The starting design is a 90-residue helical minibinder set against a PAS domain-containing protein from Kiloniella. Its second helix lies across a patch of target helix and strand, and its first helix meets the edge of that patch. Nothing here is measured in a lab: the structures and the effect of each change are all computed predictions.

Target sequence, possibly one domain of the protein: MLEFSYPEHQQLYDYWDSKRGDRFAPCRGDIDPIDFPHLLPNLCLYKVHRNPLRYEATLMGTRVVEIWGIDYTGKFVEDIVLGPVYDQVTEQFKYVVTHKEPTLNDLDASWLDKDYVKYSRLMLPLSENGTDVDRLFVSVVLLTRETT

Starting binder: MSSEELRKMFNRFLWFLYGAVEADGIKLTDEEKEKMAKEIFRWYLKWKLQQKMPELLDDEEFWKRVDRIFDEVLKEFLPEWKKIMARKNQ

Here is the predicted structure of the unmutated complex.
Amino acid sequence: MLEFSYPEHQQLYDYWDSKRGDRFAPCRGDIDPIDFPHLLPNLCLYKVHRNPLRYEATLMGTRVVEIWGIDYTGKFVEDIVLGPVYDQVTEQFKYVVTHKEPTLNDLDASWLDKDYVKYSRLMLPLSENGTDVDRLFVSVVLLTRETT
Amino acid sequence: MSSEELRKMFNRFLWFLYGAVEADGIKLTDEEKEKMAKEIFRWYLKWKLQQKMPELLDDEEFWKRVDRIFDEVLKEFLPEWKKIMARKNQ
Repeated sequence: MLEFSYPEHQQLYDYWDSKRGDRFAPCRGDIDPIDFPHLLPNLCLYKVHRNPLRYEATLMGTRVVEIWGIDYTGKFVEDIVLGPVYDQVTEQFKYVVTHKEPTLNDLDASWLDKDYVKYSRLMLPLSENGTDVDRLFVSVVLLTRETT
Repeated sequence: MSSEELRKMFNRFLWFLYGAVEADGIKLTDEEKEKMAKEIFRWYLKWKLQQKMPELLDDEEFWKRVDRIFDEVLKEFLPEWKKIMARKNQ
């Protein structure tokens, strides 16, 4: 069972889980973002292209853009990441696509040369045909609040 | 997508968003709420367009119209929201 430290992740996961029933993932049509509008600034959507496997950012929430400092909506991940680091950056994308399971990871933005930016990322699969992951639904939250 | 459809979508969206922010006790300035509402509505509209009218995603004139309609509906919405909040605080 995934353990969530952030209400944004918990609320999205609970919604997604409630919509999938017995399937490993819901389809896009099962989800209506009007049901969670306050989460949308933290959410991104990727489209999974195949042969070869590629990931296109199709939606990026404004809070995610603020956290990472870049809006690459409409671009593929390989368009913004230097070739040598692509496999590292997309390792978890590929994990979700092949294993059909959510991931929750604490990460930094070293892939954007911003290793001081730390974030938590929940990544959820979506599937139209019940077999193949065709989209990745992603929640991003800035890690660590300093106490004074 | 027609202006009337956009006005209806945005009006329903505003009632839902402002209600959710209030119910969750989230403290935002009026300016922050308005900015958040515009950003979230654009996200939601992009989600809808990707399935139905993907050609509009890159249409600058469409998005200018969306922004104008957003501002018009927001100007109409805010007085009604304030009336509701004043009644609840009695």

On binder helix 2, W43 and W47 rest on a hydrophobic surface that includes target P33, L59 and F137, with I40 and Y44 alongside. Binder E39, Y44 and Q50 hydrogen-bond to target T62, D32 and R28, respectively. From helix 1, F13 and F16 reach target P37.

The first step is Q51R, at a helix 2 glutamine that leans on target R28. Compared with the start, it is predicted to reduce affinity. The arginine still touches R28, so the likely cost is two positive charges side by side. Q51 stays.

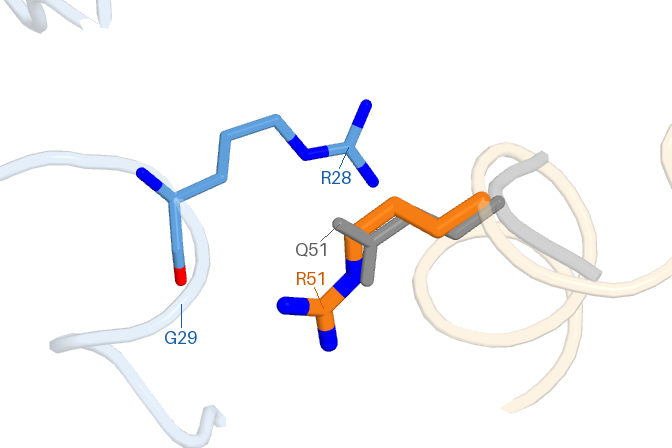
Q51R near target R28 and G29, with the old side chain in gray, the new one in orange and target residues in blue. Throughout, dashed lines are the polar contacts of just the one model drawn; the description keeps to bonds found in a majority of the models.

W47I replaces a tryptophan that spans target R28, I31, P33, L45, L59 and F137, and whose backbone hydrogen-bonds to R28. Predicted binding is far weaker than for the working design. No reliable pose emerges, but isoleucine is probably too small to cover what the indole does. W47 stays.

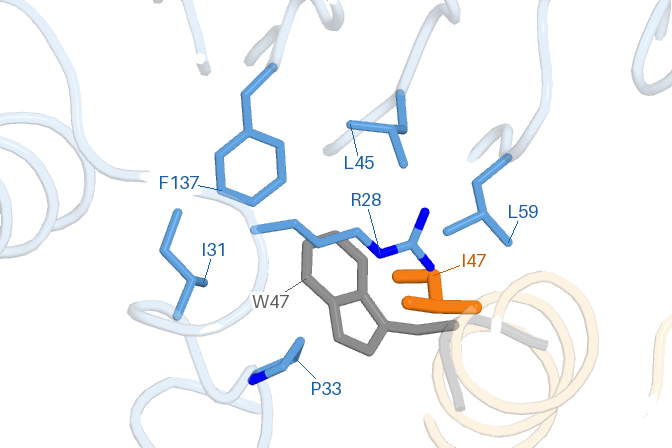
W47I laid onto the earlier design's pose, among target R28, I31, P33, L45, L59 and F137.

Q50D changes a glutamine that hydrogen-bonds to target R28 and the backbone of T58. Its computed affinity trails the working design's by a wide margin, and it is dropped. The complex cannot be placed with confidence. Aspartate might seem a good partner for arginine, but it is shorter and its side chain cannot donate a hydrogen bond, so it may fail to bridge the two sites.

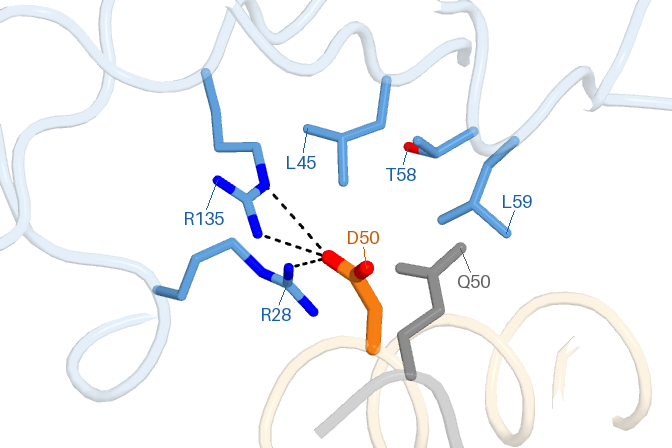
Q50D with target R28, T58 and L59.

E39V removes a glutamate that touches and hydrogen-bonds to target T62. For this binder, the change is predicted to hinder binding severely, so E39 stays. There is no dependable structure to inspect. Valine has less reach, no polar group and a poorer fit to a helix, any of which could contribute.

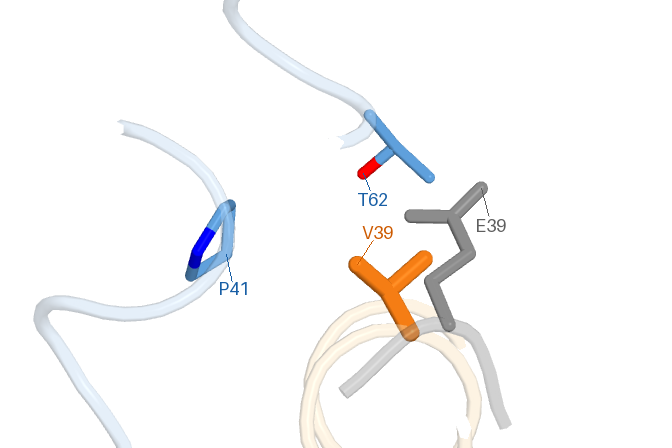
E39V beside target P41 and T62.

Next the binder is altered by D24N, at a helix 1 aspartate with no consistent target contact. Its modelled grip tightens greatly. The asparagine hydrogen-bonds to target Q11 and H38, while binder A20 settles against P37 and H38, and binder I26 against H38. A few contacts go, including the hydrogen bond from binder E39 to target T62. Trading a charge for an amide that both donates and accepts hydrogen bonds probably lets this end of helix 1 dock. D24N joins the working design.

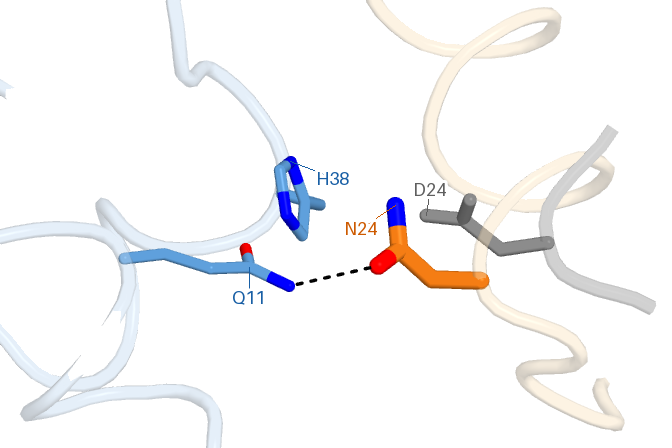
D24N with target Q11 and H38.

F16K swaps a helix 1 phenylalanine that now lies against target I34. Compared with the working design, it is predicted to enhance affinity. Lysine keeps the I34 contact, and binder L17 gains target H38 while binder F13 leaves P37. A flexible chain with a water-friendly tip may suit this edge position and let the helix settle. F16K is carried forward.

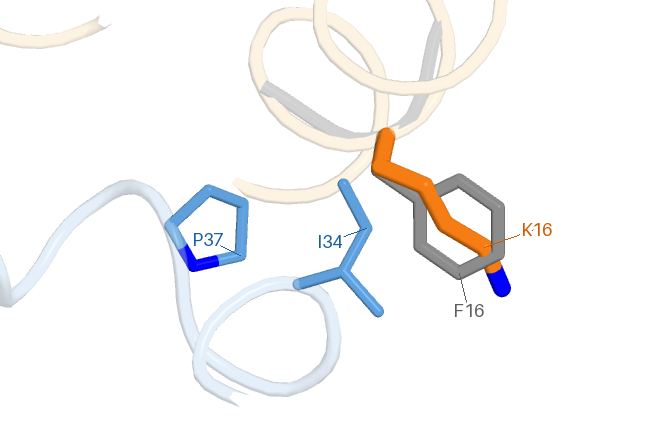
F16K beside target I34 and P37.

N24F puts a ring in place of the asparagine bonded to target Q11 and H38. Binding seems lower in the prediction than for the working design. Phenylalanine touches both residues but hydrogen-bonds to neither, which suggests that polar pairing matters more here than filling space. N24 stays.

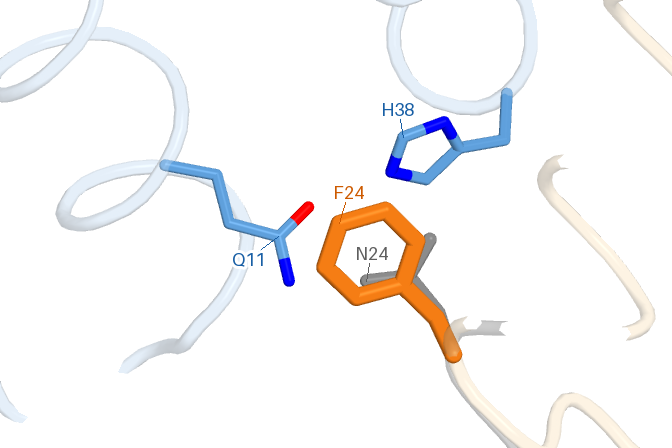
N24F with target Q11 and H38.

A20V enlarges an alanine tucked against target P37 and H38. The expected affinity falls far behind the working design's. Valine holds only H38, and binder N24 loses its contacts with target Q11 and H38. The extra methyl groups probably prop helix 1 away from the surface, so alanine is kept.

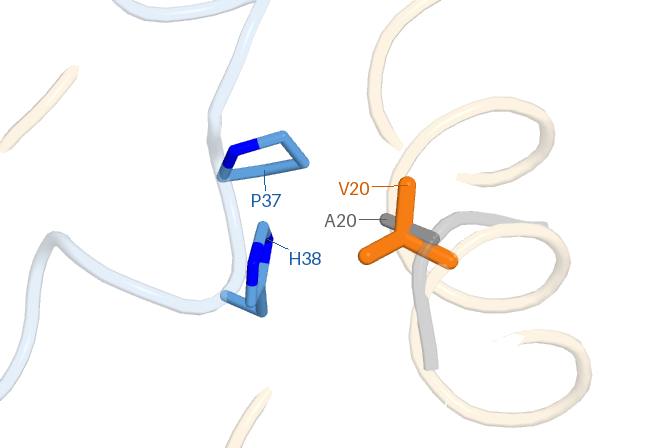
A20V against target P37 and H38.

F13E changes a phenylalanine resting on target I34. It is predicted to hinder binding badly and is set aside. Glutamate still reaches I34, but binder R12 loses that residue, N24 loses its hydrogen bond to target H38, and W43 loses target F137. A charge on this hydrophobic patch seems to unsettle both helices.

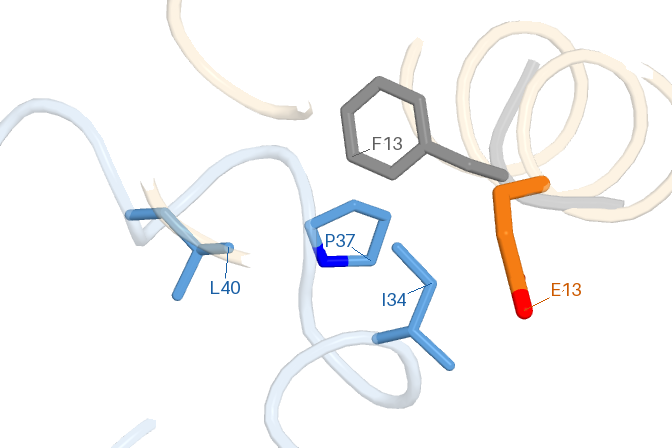
F13E near target I34, P37 and L40.

Y44L alters a helix 2 tyrosine that covers target P33 and I34 and hydrogen-bonds to D32. The computed grip loosens sharply. Leucine keeps P33 and I34, but target D32 loses both that hydrogen bond and a salt bridge with binder K48, and helix 1 gives up some contact with target H38. Either the ring or the hydroxyl could be what is missed. Y44 stays.

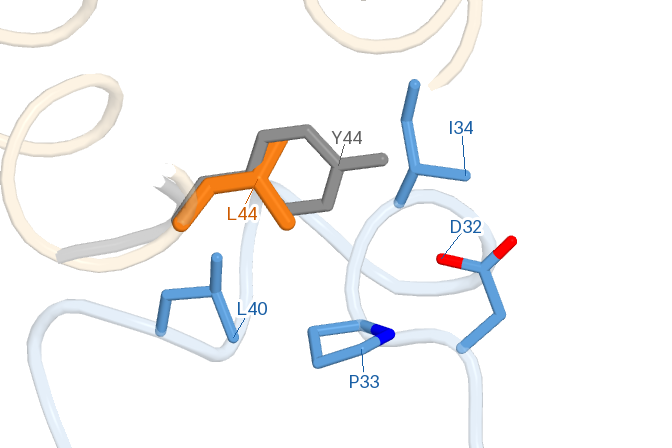
Y44L with target D32, P33 and I34.

Y44F removes only the hydroxyl, the group bonded to target D32. It is predicted to preserve affinity at about the working design's level. The ring still covers target P33 and I34, so the hydrogen bond looks dispensable. With no clear gain, tyrosine remains.

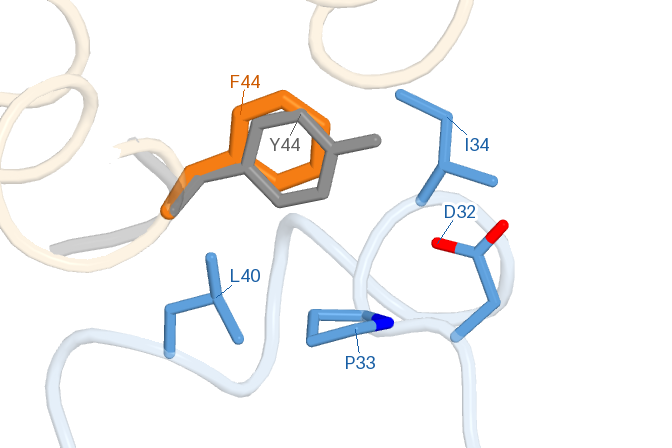
Y44F with target D32, P33 and I34.

Y44D puts a short acid in place of the same tyrosine, beside target D32, P33 and I34. Predicted binding is much weaker than for the working design, and the change is dropped. The variant finds no convincing placement. Plausibly it both uncovers the hydrophobic pair and repels D32.

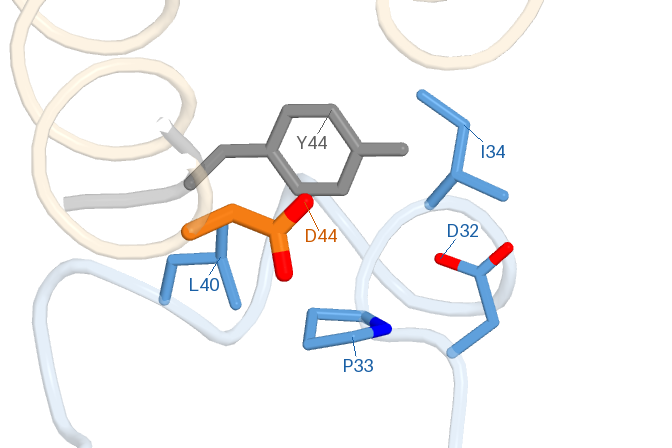
Y44D laid onto the earlier design's pose, near target D32, P33 and I34.

Y44M replaces that ring over target P33 and I34 with a flexible hydrophobic chain. Its modelled affinity trails far behind the working design's. Methionine retains only I34, while binder A20 slips off target P37. Taken together, the variants suggest that position 44 needs a flat aromatic ring and that hydrophobicity alone is not enough. Y44 stays.

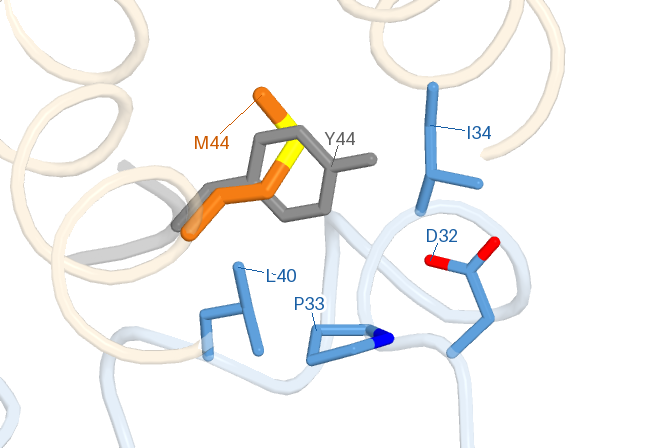
Y44M with target D32, P33 and I34.

I40S shrinks a helix 2 isoleucine in contact with target L40 and P41. For this binder, it is predicted to help binding. Serine touches only L40, but binder F13 now reaches target P37 and L40, and binder M36 reaches H38. Some contacts disappear, including the salt bridge from binder K48 to target D32. The smaller residue may give its neighbours room to close in. I40S enters the working design.

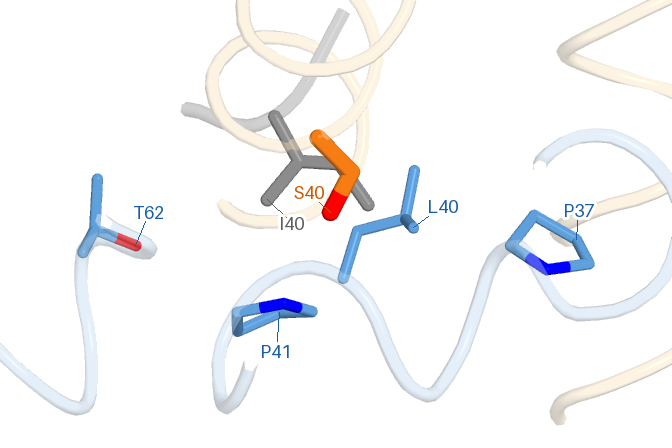
I40S among target P37, L40 and P41.

The next change is M36E, at a methionine lying on target H38 and P41. The predicted grip stays about as it was. Glutamate keeps P41, gives up H38 and forms a salt bridge with target R63, so the new charge pair may simply offset lost packing. M36 is retained.

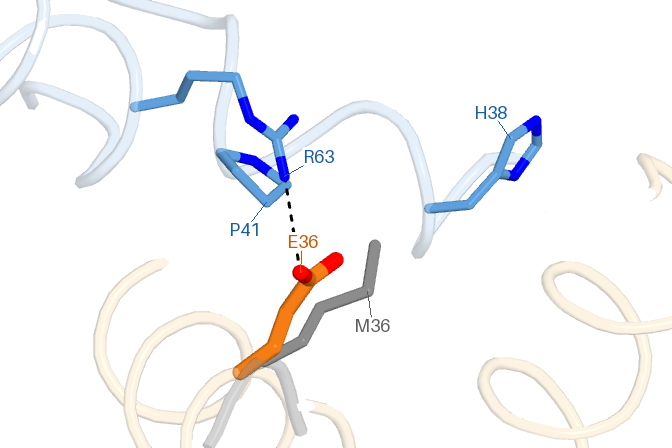
M36E with target H38, P41 and R63.

K16Y replaces the lysine beside target I34. It is expected to leave affinity roughly unchanged, and K16 stays. Tyrosine touches I34 too, while binder F13 loses that contact. Lysine and tyrosine both have a polar tip that phenylalanine lacks, which may be what this position prefers, though the contacts do not settle it.

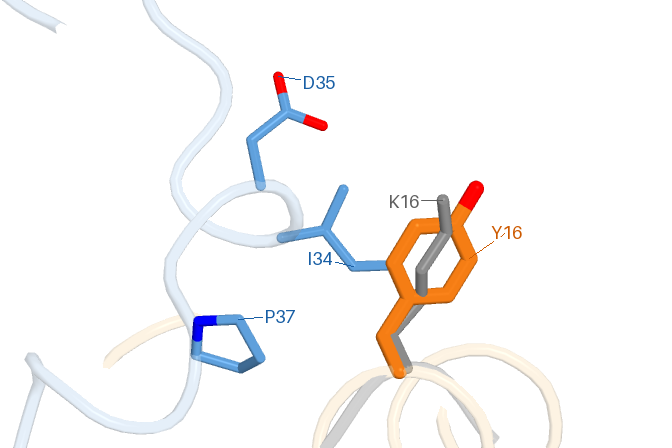
K16Y near target I34, D35 and P37.

Q51F returns to the glutamine against target R28. Computed binding seems level with the working design's. The ring touches target R28 and R135, but binder W47 and Q50 lose their hydrogen bonds to R28. Gains and losses apparently cancel, and Q51 is kept.

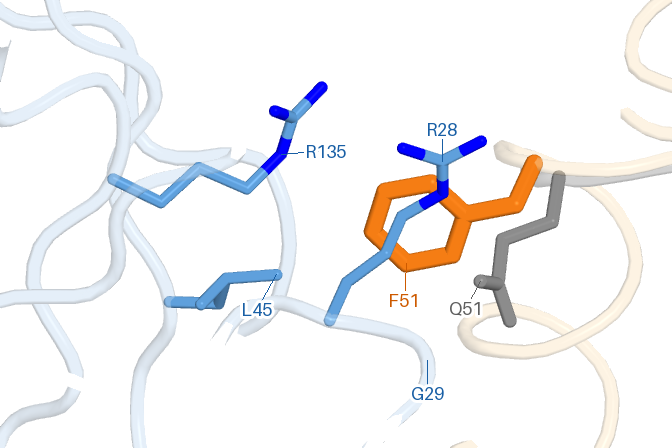
Q51F with target R28 and R135.

K46R changes a lysine that rests on target L59. The swap is predicted to be about neutral for binding. Arginine makes the same contact, presumably because either long side chain can lie against leucine. K46 stays.

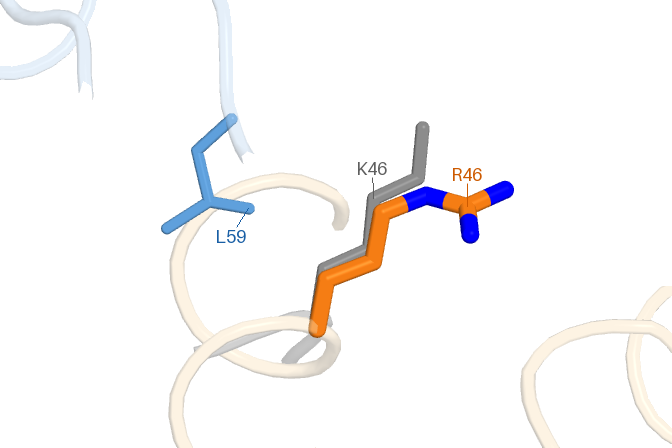
K46R beside target L59.

L17Y alters a helix 1 leucine touching target P37 and H38. The modelled grip is essentially unchanged. Tyrosine keeps both contacts, and binder N24 gains packing against H38 as binder M36 loses it. There seems to be room for a ring but no benefit from one, so L17 remains.

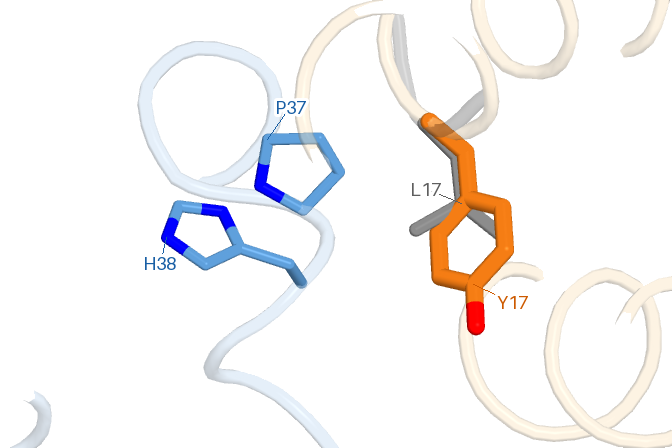
L17Y against target P37 and H38.

The best design overall carries F16K, D24N and I40S. It is predicted to bind far better than the start, with a confidently modelled interface.

Final binder: MSSEELRKMFNRFLWKLYGAVEANGIKLTDEEKEKMAKESFRWYLKWKLQQKMPELLDDEEFWKRVDRIFDEVLKEFLPEWKKIMARKNQ

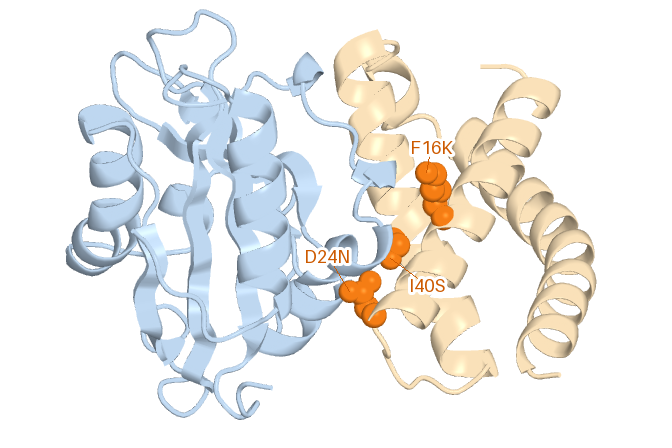
The whole final complex, with the target in pale blue, the binder in pale orange and the side chains that differ from the start as orange spheres.

For this target, the predictions favor an aromatic core on binder helix 2. That means tryptophan at 47 over target L45, L59 and F137, and tyrosine or phenylalanine at 44 over target P33 and I34. Binder W43 is also well embedded, though no step tests it. Around the core they favor long polar side chains, with binder Q50 reaching target R28 and T58 and binder E39 reaching target T62, and a small serine over isoleucine at binder position 40.

On helix 1, they favor phenylalanine at 13, lysine or tyrosine at 16, a small alanine at 20, and a neutral amide at 24 to pair with target Q11 and H38. Binder positions 17, 36 and 46 tolerate the swaps tried, and 51 accepts phenylalanine. The changes predicted to cost affinity, and so the ones to avoid, are aliphatic replacements at 39, 44 or 47, extra bulk at 20, a hydrophobic ring at 24, acids at 13, 24, 44 or 50, and an arginine at 51 facing target R28.